# Nanobody replacements against Arabidopsis defensin-like protein 237

This site on putative defensin-like protein 237 from Arabidopsis thaliana posed a mixed chemical problem: a binder had to accommodate exposed strand backbone, hydrophobic side chains and basic residues on one small surface. All structures were computer models, and binding effects were predicted from them rather than measured.

Target: QAKKKRCPIGLHTYGKCGTDRAKFCFSEIESKLSFSKQVLNTISSCRCDDDRQGNKDLYWCQCDRREGRPCPAN

Starting nanobody: EVQLVESGGRLVRTGGSLRLSCAASGYTFSKYAMGWFRQAPGKEREVVAAINQDGVFLWYADSVKGRFTISRDNAKNTVYLQMNSLKPEDTAVYYCARNRNNFIISLNPPKYDYWGQGTQVTVSS

Structure prediction before any mutation:
């Protein structure tokens, strides 16, 4: 069932989260993704988890959005 | 039954433009982030551009930033790659792919669960 919460934004790529996980995640979203400045102001509550795949260090970064559309229902 | 079908690849001169399309069927297209990848002979497949499920967040490889534009039309179940200022190094088979995770833009090819058969882009000097 669809939730009313705005659909989050996530980034999964090479690197490690480090110690300041929320700040790192926000910085990665801001620097690596393209979007309008207005959208940037709607991003909050970032999390980062390391996701090592074999010999490759990856991370999973996810932030909440205060505005935007809900996640599409199936 | 998930199908992704790329089209639009052809021979074009350096400096030219080309628009690739990827028609999706067999699933709820608007639920999923999508990516465009390319593979030149003898090289590893690389991510070129990616777009989240509602089209608000985009990603581009440095080699194509400013020249390529990814977009999607959820009413037509289609993702596009507009390629401008084409260079010989853009020559490759281009693939569209579906991210197995709904809202995540992933730069790691194994996170994509369905792939098209590819469309050849050749840029002549």
């Amino acid at each position: 069932q669809a939730k009313k919460k705005r659909c989050p934004i996530g980034l999964h790529t090479y690197g490690k989260c480090g110690t300041d996980r929320a700040k790192f995640c926000f910085s990665e979203i801001e620097s690596k993704l393209s979007f309008s400045k207005q959208v940037l102001n709607t991003i909050s509550s970032c999390r980062c988890d390391d996701d090592r795949q074999g010999n490759k260090d990856l991370y999973w970064c996810q932030c909440d959005r205060r505005e935007g559309r809900p996640c599409p229902a199936n | 039954e998930v199908q992704l079908v790329e089209s639009g690849g052809r021979l074009v001169r350096t400096g030219g433009s080309l628009r690739l399309s990827c028609a999706a069927s067999g699933y709820t297209f608007s639920k999923y982030a999508m990516g465009w990848f390319r593979q030149a002979p003898g090289k590893e497949r690389e991510v070129v551009a990616a777009i989240n499920q509602d089209g608000v967040f985009l990603w581009y490889a440095d080699s194509v930033k400013g020249r390529f534009t990814i977009s999607r039309d959820n009413a037509k179940n289609t993702v596009y790659l507009q390629m401008n200022s084409l260079k010989p190094e853009d020559t490759a088979v281009y693939y569209c792919a579906r991210n197995r995770n709904n809202f995540i833009i992933s730069l790691n090819p194994p996170k994509y669960d369905y792939w098209g058969q590819g469309t050849q882009v050749t840029v002549s000097s």

Numbering is sequential along each chain. Each round was compared with the reference, the best design so far.

## Round 1: F103V and S106G

Introducing F103V and S106G sharply lowered predicted affinity. In CDR3, F103 had rested against target C7, P8, I9 and Q62, while S106 hydrogen-bonded to target H12. The variant could not be placed reliably, leaving each replacement's role unclear.

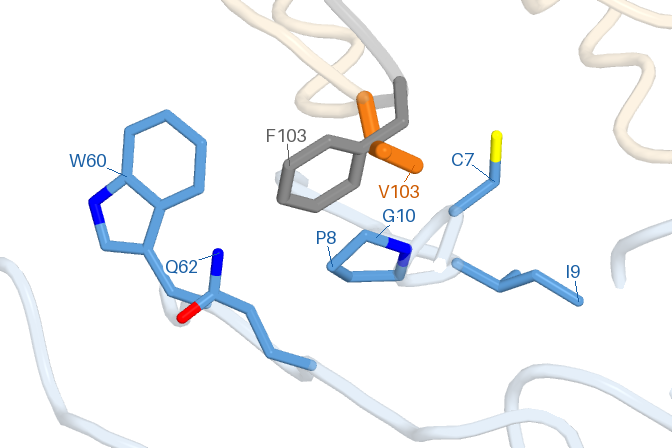
F103V is shown near target C7, P8, I9 and Q62, with the old side chain gray, the new one orange and target residues blue. In every panel, a dashed line is a polar contact in that particular model; some don't hold up in repeat predictions, and the text doesn't count them.

## Round 2: T28M and F103T

Predicted binding under T28M and F103T was impaired. M28 in CDR1 reached target A73 and N74, but T103 retained only target P8. Losing the ring's broad coverage may have outweighed methionine's gains.

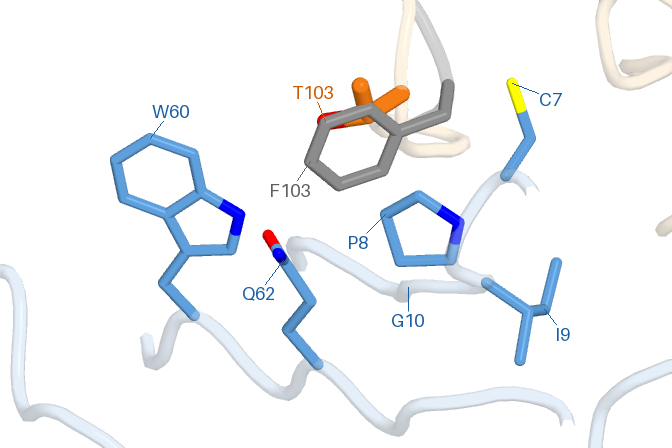
F103T is shown near target C7, P8, I9 and Q62.

## Round 3: P110S

In the P110S variant, the binder's modelled hold was weaker. Neither residue at this CDR3 position steadily touched the target, but binder F103 lost target I9 and Q62, suggesting an indirect effect on loop shape.

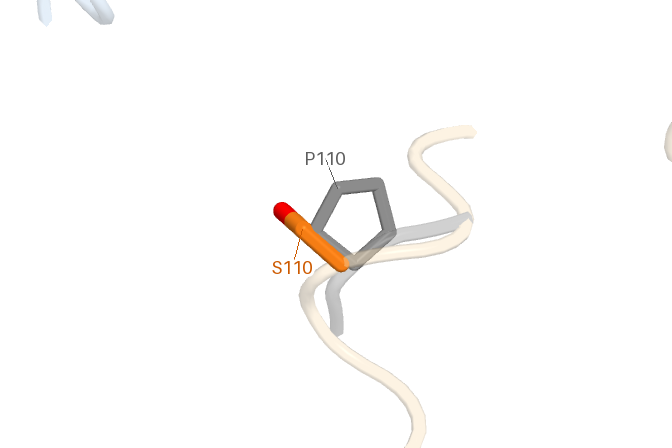
P110S is shown with no target residue close enough to draw.

## Round 4: I105L and L107Q

Introducing I105L and L107Q into CDR3 lowered computed affinity. L105 preserved backbone hydrogen bonds with target G10 and H12. Q107 hydrogen-bonded to target T13 but lost leucine's backbone pairing with target H12, possibly loosening the loop from the strand.

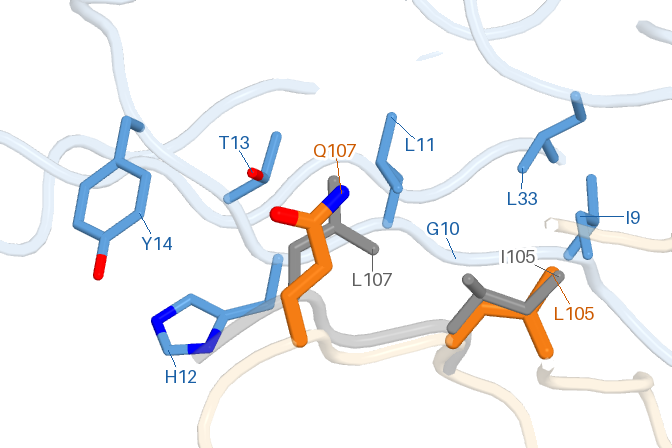
I105L and L107Q are shown along target I9 to Y14 and L33.

## Round 5: V56Q

Predicted binding under V56Q was probably impaired. This CDR2 position exchanged packing against target V39 for a hydrogen bond to target R65, which may not have repaid the lost hydrophobic contact.

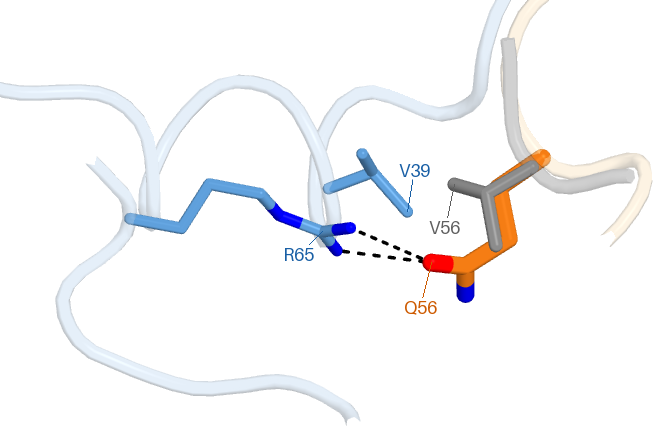
V56Q is shown beside target V39 and R65.

## Round 6: V56N

In the V56N variant, the predicted hold was far weaker. Valine had leaned on target V39, whereas asparagine only grazed it and target R65. Being shorter than glutamine, it apparently sacrificed packing without a compensating bond.

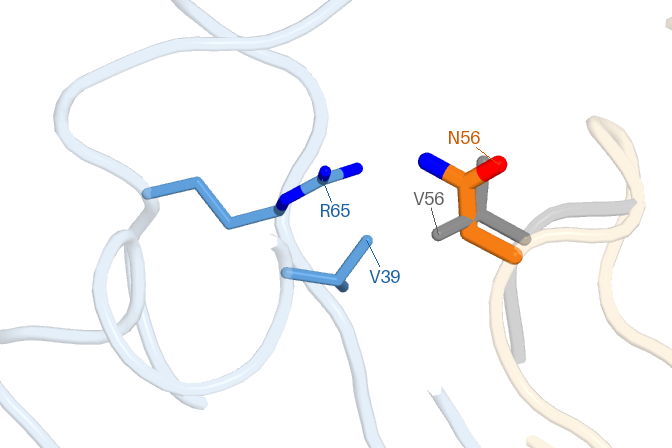
V56N is shown beside target V39 and R65.

## Round 7: K31D and K111Q

Introducing K31D and K111Q raised predicted affinity, and this variant succeeded the starting design as the reference. Position 31 in CDR1 left target N74 for a salt bridge with target R69 and contact with P72. In CDR3, Q111 kept lysine's contact with target H12 and added W60. Shedding positive charge plausibly suited this basic target, though neither replacement was tested alone.

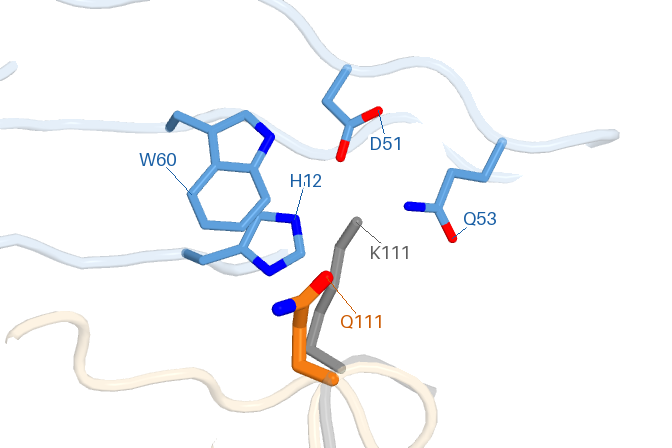
K111Q is shown near target H12 and W60.

## Round 8: F57V and N108I

Computed binding under F57V and N108I improved, and both were carried forward. In CDR2, V57 kept target I9, L33 and F35 but lost the ring's reach to V39, I43 and R65. In CDR3, I108 gave up hydrogen bonds to target Y14 and Q53, extending its packing from target H12 and L58 to T13 and Y14. That wider nonpolar contact may have offset the smaller valine.

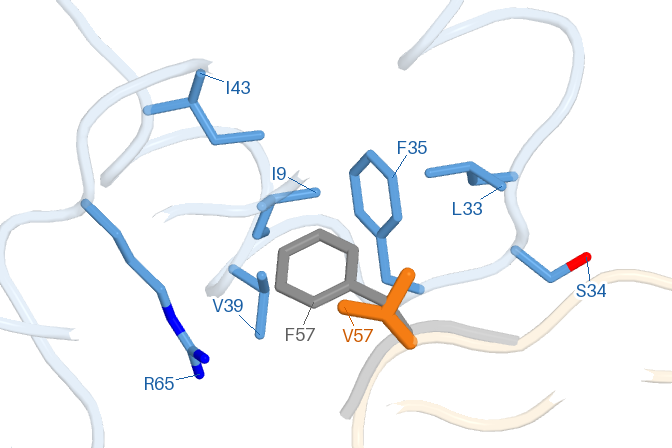
F57V is shown near target I9, L33, F35 and V39.

## Round 9: L58E and N101F

In the L58E and N101F variant, the predicted hold was essentially unchanged, and the reference stood. Binder position 58 in CDR2 still paired with target S34 through its backbone, which either side chain allowed. F101 in CDR3 settled against target W60, which asparagine had only brushed, without net benefit.

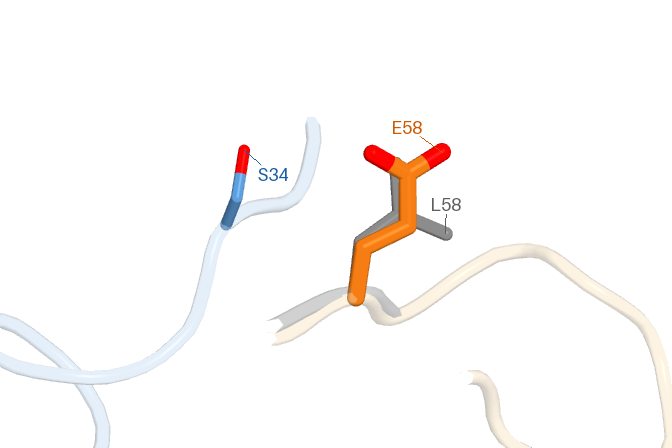
L58E is shown beside target S34.

## Round 10: V56E

Introducing V56E raised expected affinity and gave a new reference. Valine by now made only glancing contacts, whereas glutamate lay against target V39 and took over the salt bridge to target R65 from binder D54. The earlier amides suggested that both reach and charge mattered, although they were tested in a different reference.

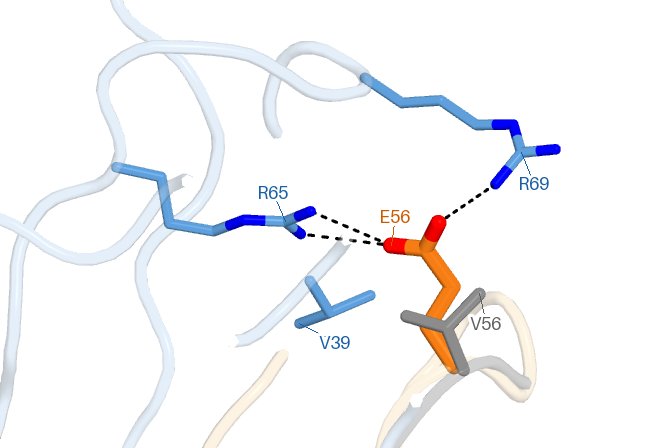
V56E is shown near target V39, R65 and R69.

## Round 11: S106A and Q111L

Modelled binding under S106A and Q111L was impaired. Alanine lacked the hydroxyl that had bonded to target H12, and L111 kept target H12 but lost W60. Binder I108 also slipped off target H12 and T13, so either replacement may have unsettled this patch.

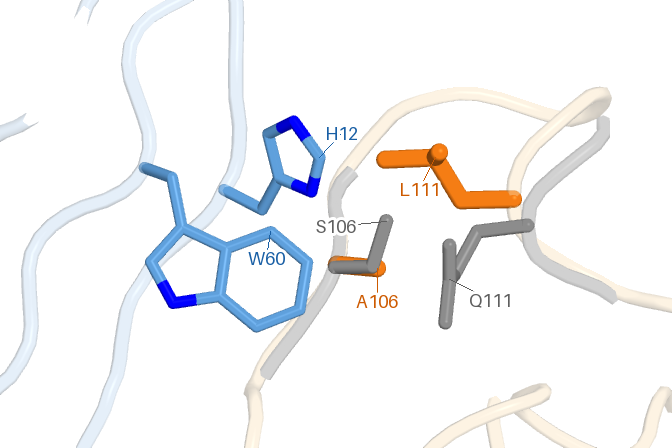
S106A and Q111L are shown near target H12 and W60.

## Round 12: E56W and I105H

In the E56W and I105H variant, the computed hold was far weaker. W56 spread across target C7, I9, V39, R65 and R69 but forfeited the salt bridge. H105 kept the backbone bonds while losing target L11. The missing charge, or a polar ring beside hydrophobic target L33, could have been responsible.

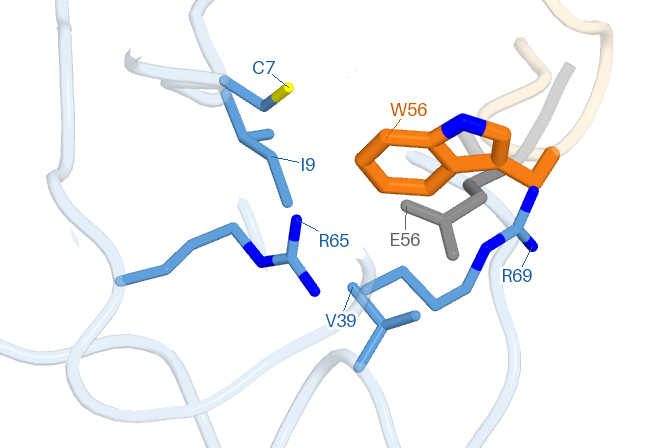
E56W is shown among target C7, I9, V39, R65 and R69.

## Round 13: P110S

Predicted binding under P110S was roughly preserved, and the reference kept proline. Serine lost the contact that proline now made with target Q53. The contacts did not clearly explain why this cost less than in round 3.

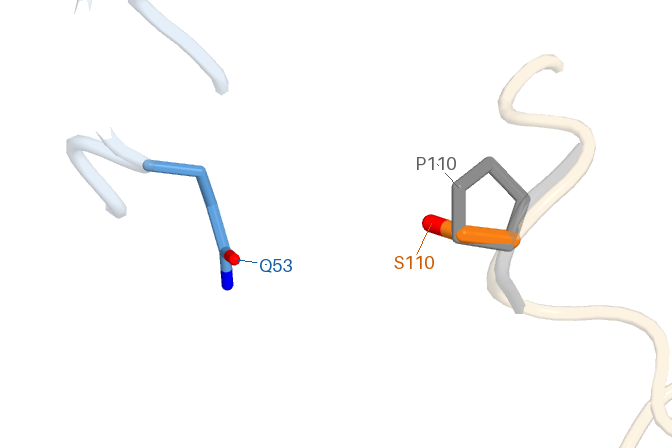
P110S is shown beside target Q53.

## Round 14: Q53W

Introducing Q53W into the binder's CDR2 slightly raised predicted affinity, and it was retained. Tryptophan kept glutamine's contact with target P72 and added R69, perhaps because a flat ring suits both proline and arginine.

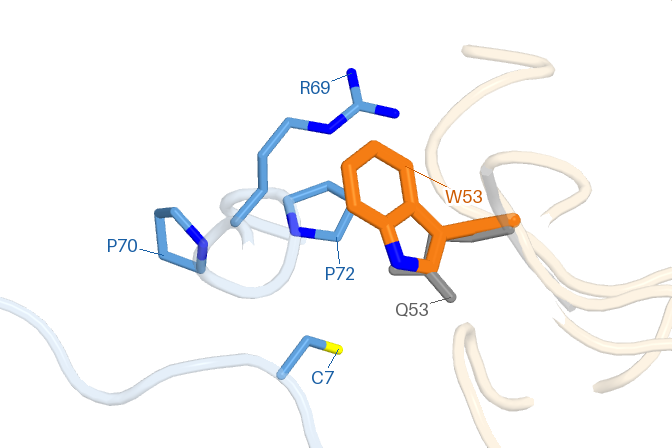
Q53W is shown near target C7, R69, P70 and P72.

## Round 15: W59S and I108Y

In the W59S and I108Y variant, the modelled hold was about the same, and neither was kept. In CDR2, S59 traded packing against target K32 and L33 for a hydrogen bond to the K32 backbone. Y108 gained target Q53 but lost T13. These exchanges may have been individually neutral or have cancelled out.

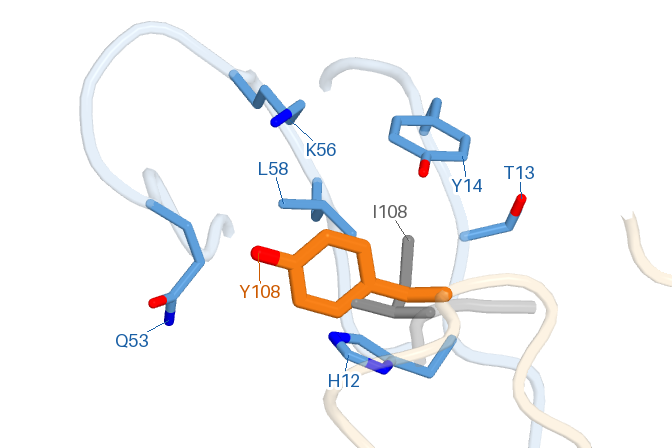
I108Y is shown near target H12, Y14, Q53 and L58.

## K31D, Q53W, V56E, F57V, N108I and K111Q together

The round 14 design was best overall, with predicted binding far better than the start.

Final nanobody: EVQLVESGGRLVRTGGSLRLSCAASGYTFSDYAMGWFRQAPGKEREVVAAINWDGEVLWYADSVKGRFTISRDNAKNTVYLQMNSLKPEDTAVYYCARNRNNFIISLIPPQYDYWGQGTQVTVSS

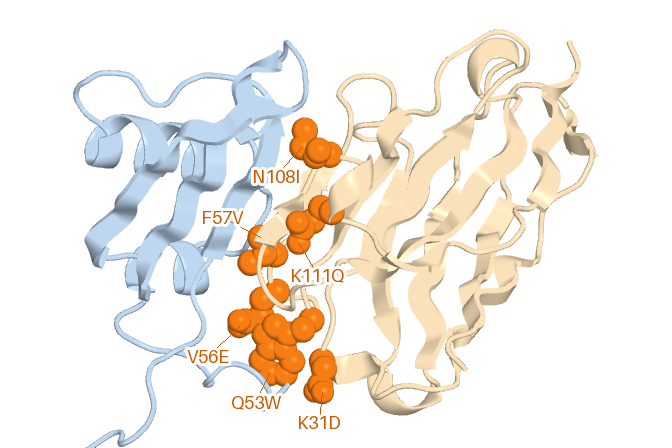
The final complex is shown with the target pale blue, the binder pale orange and side chains differing from the start as orange spheres.

The predictions favored a CDR3 whose I105 and L107 paired backbones with target G10 and H12, supported by aromatic F103, the S106 hydroxyl and hydrophobic I108. These preferences were inferred from paired replacements. In CDR2, they favored glutamate at 56 facing target R65 and, slightly, tryptophan at 53, while valine sufficed at 57 and position 58 supplied a backbone bond. D31 and Q111 were jointly preferred to lysines.

They argued against neutral amides at binder position 56, especially asparagine, and against combinations that shrank F103, removed the S106 hydroxyl, or put polar residues at 105 or 107.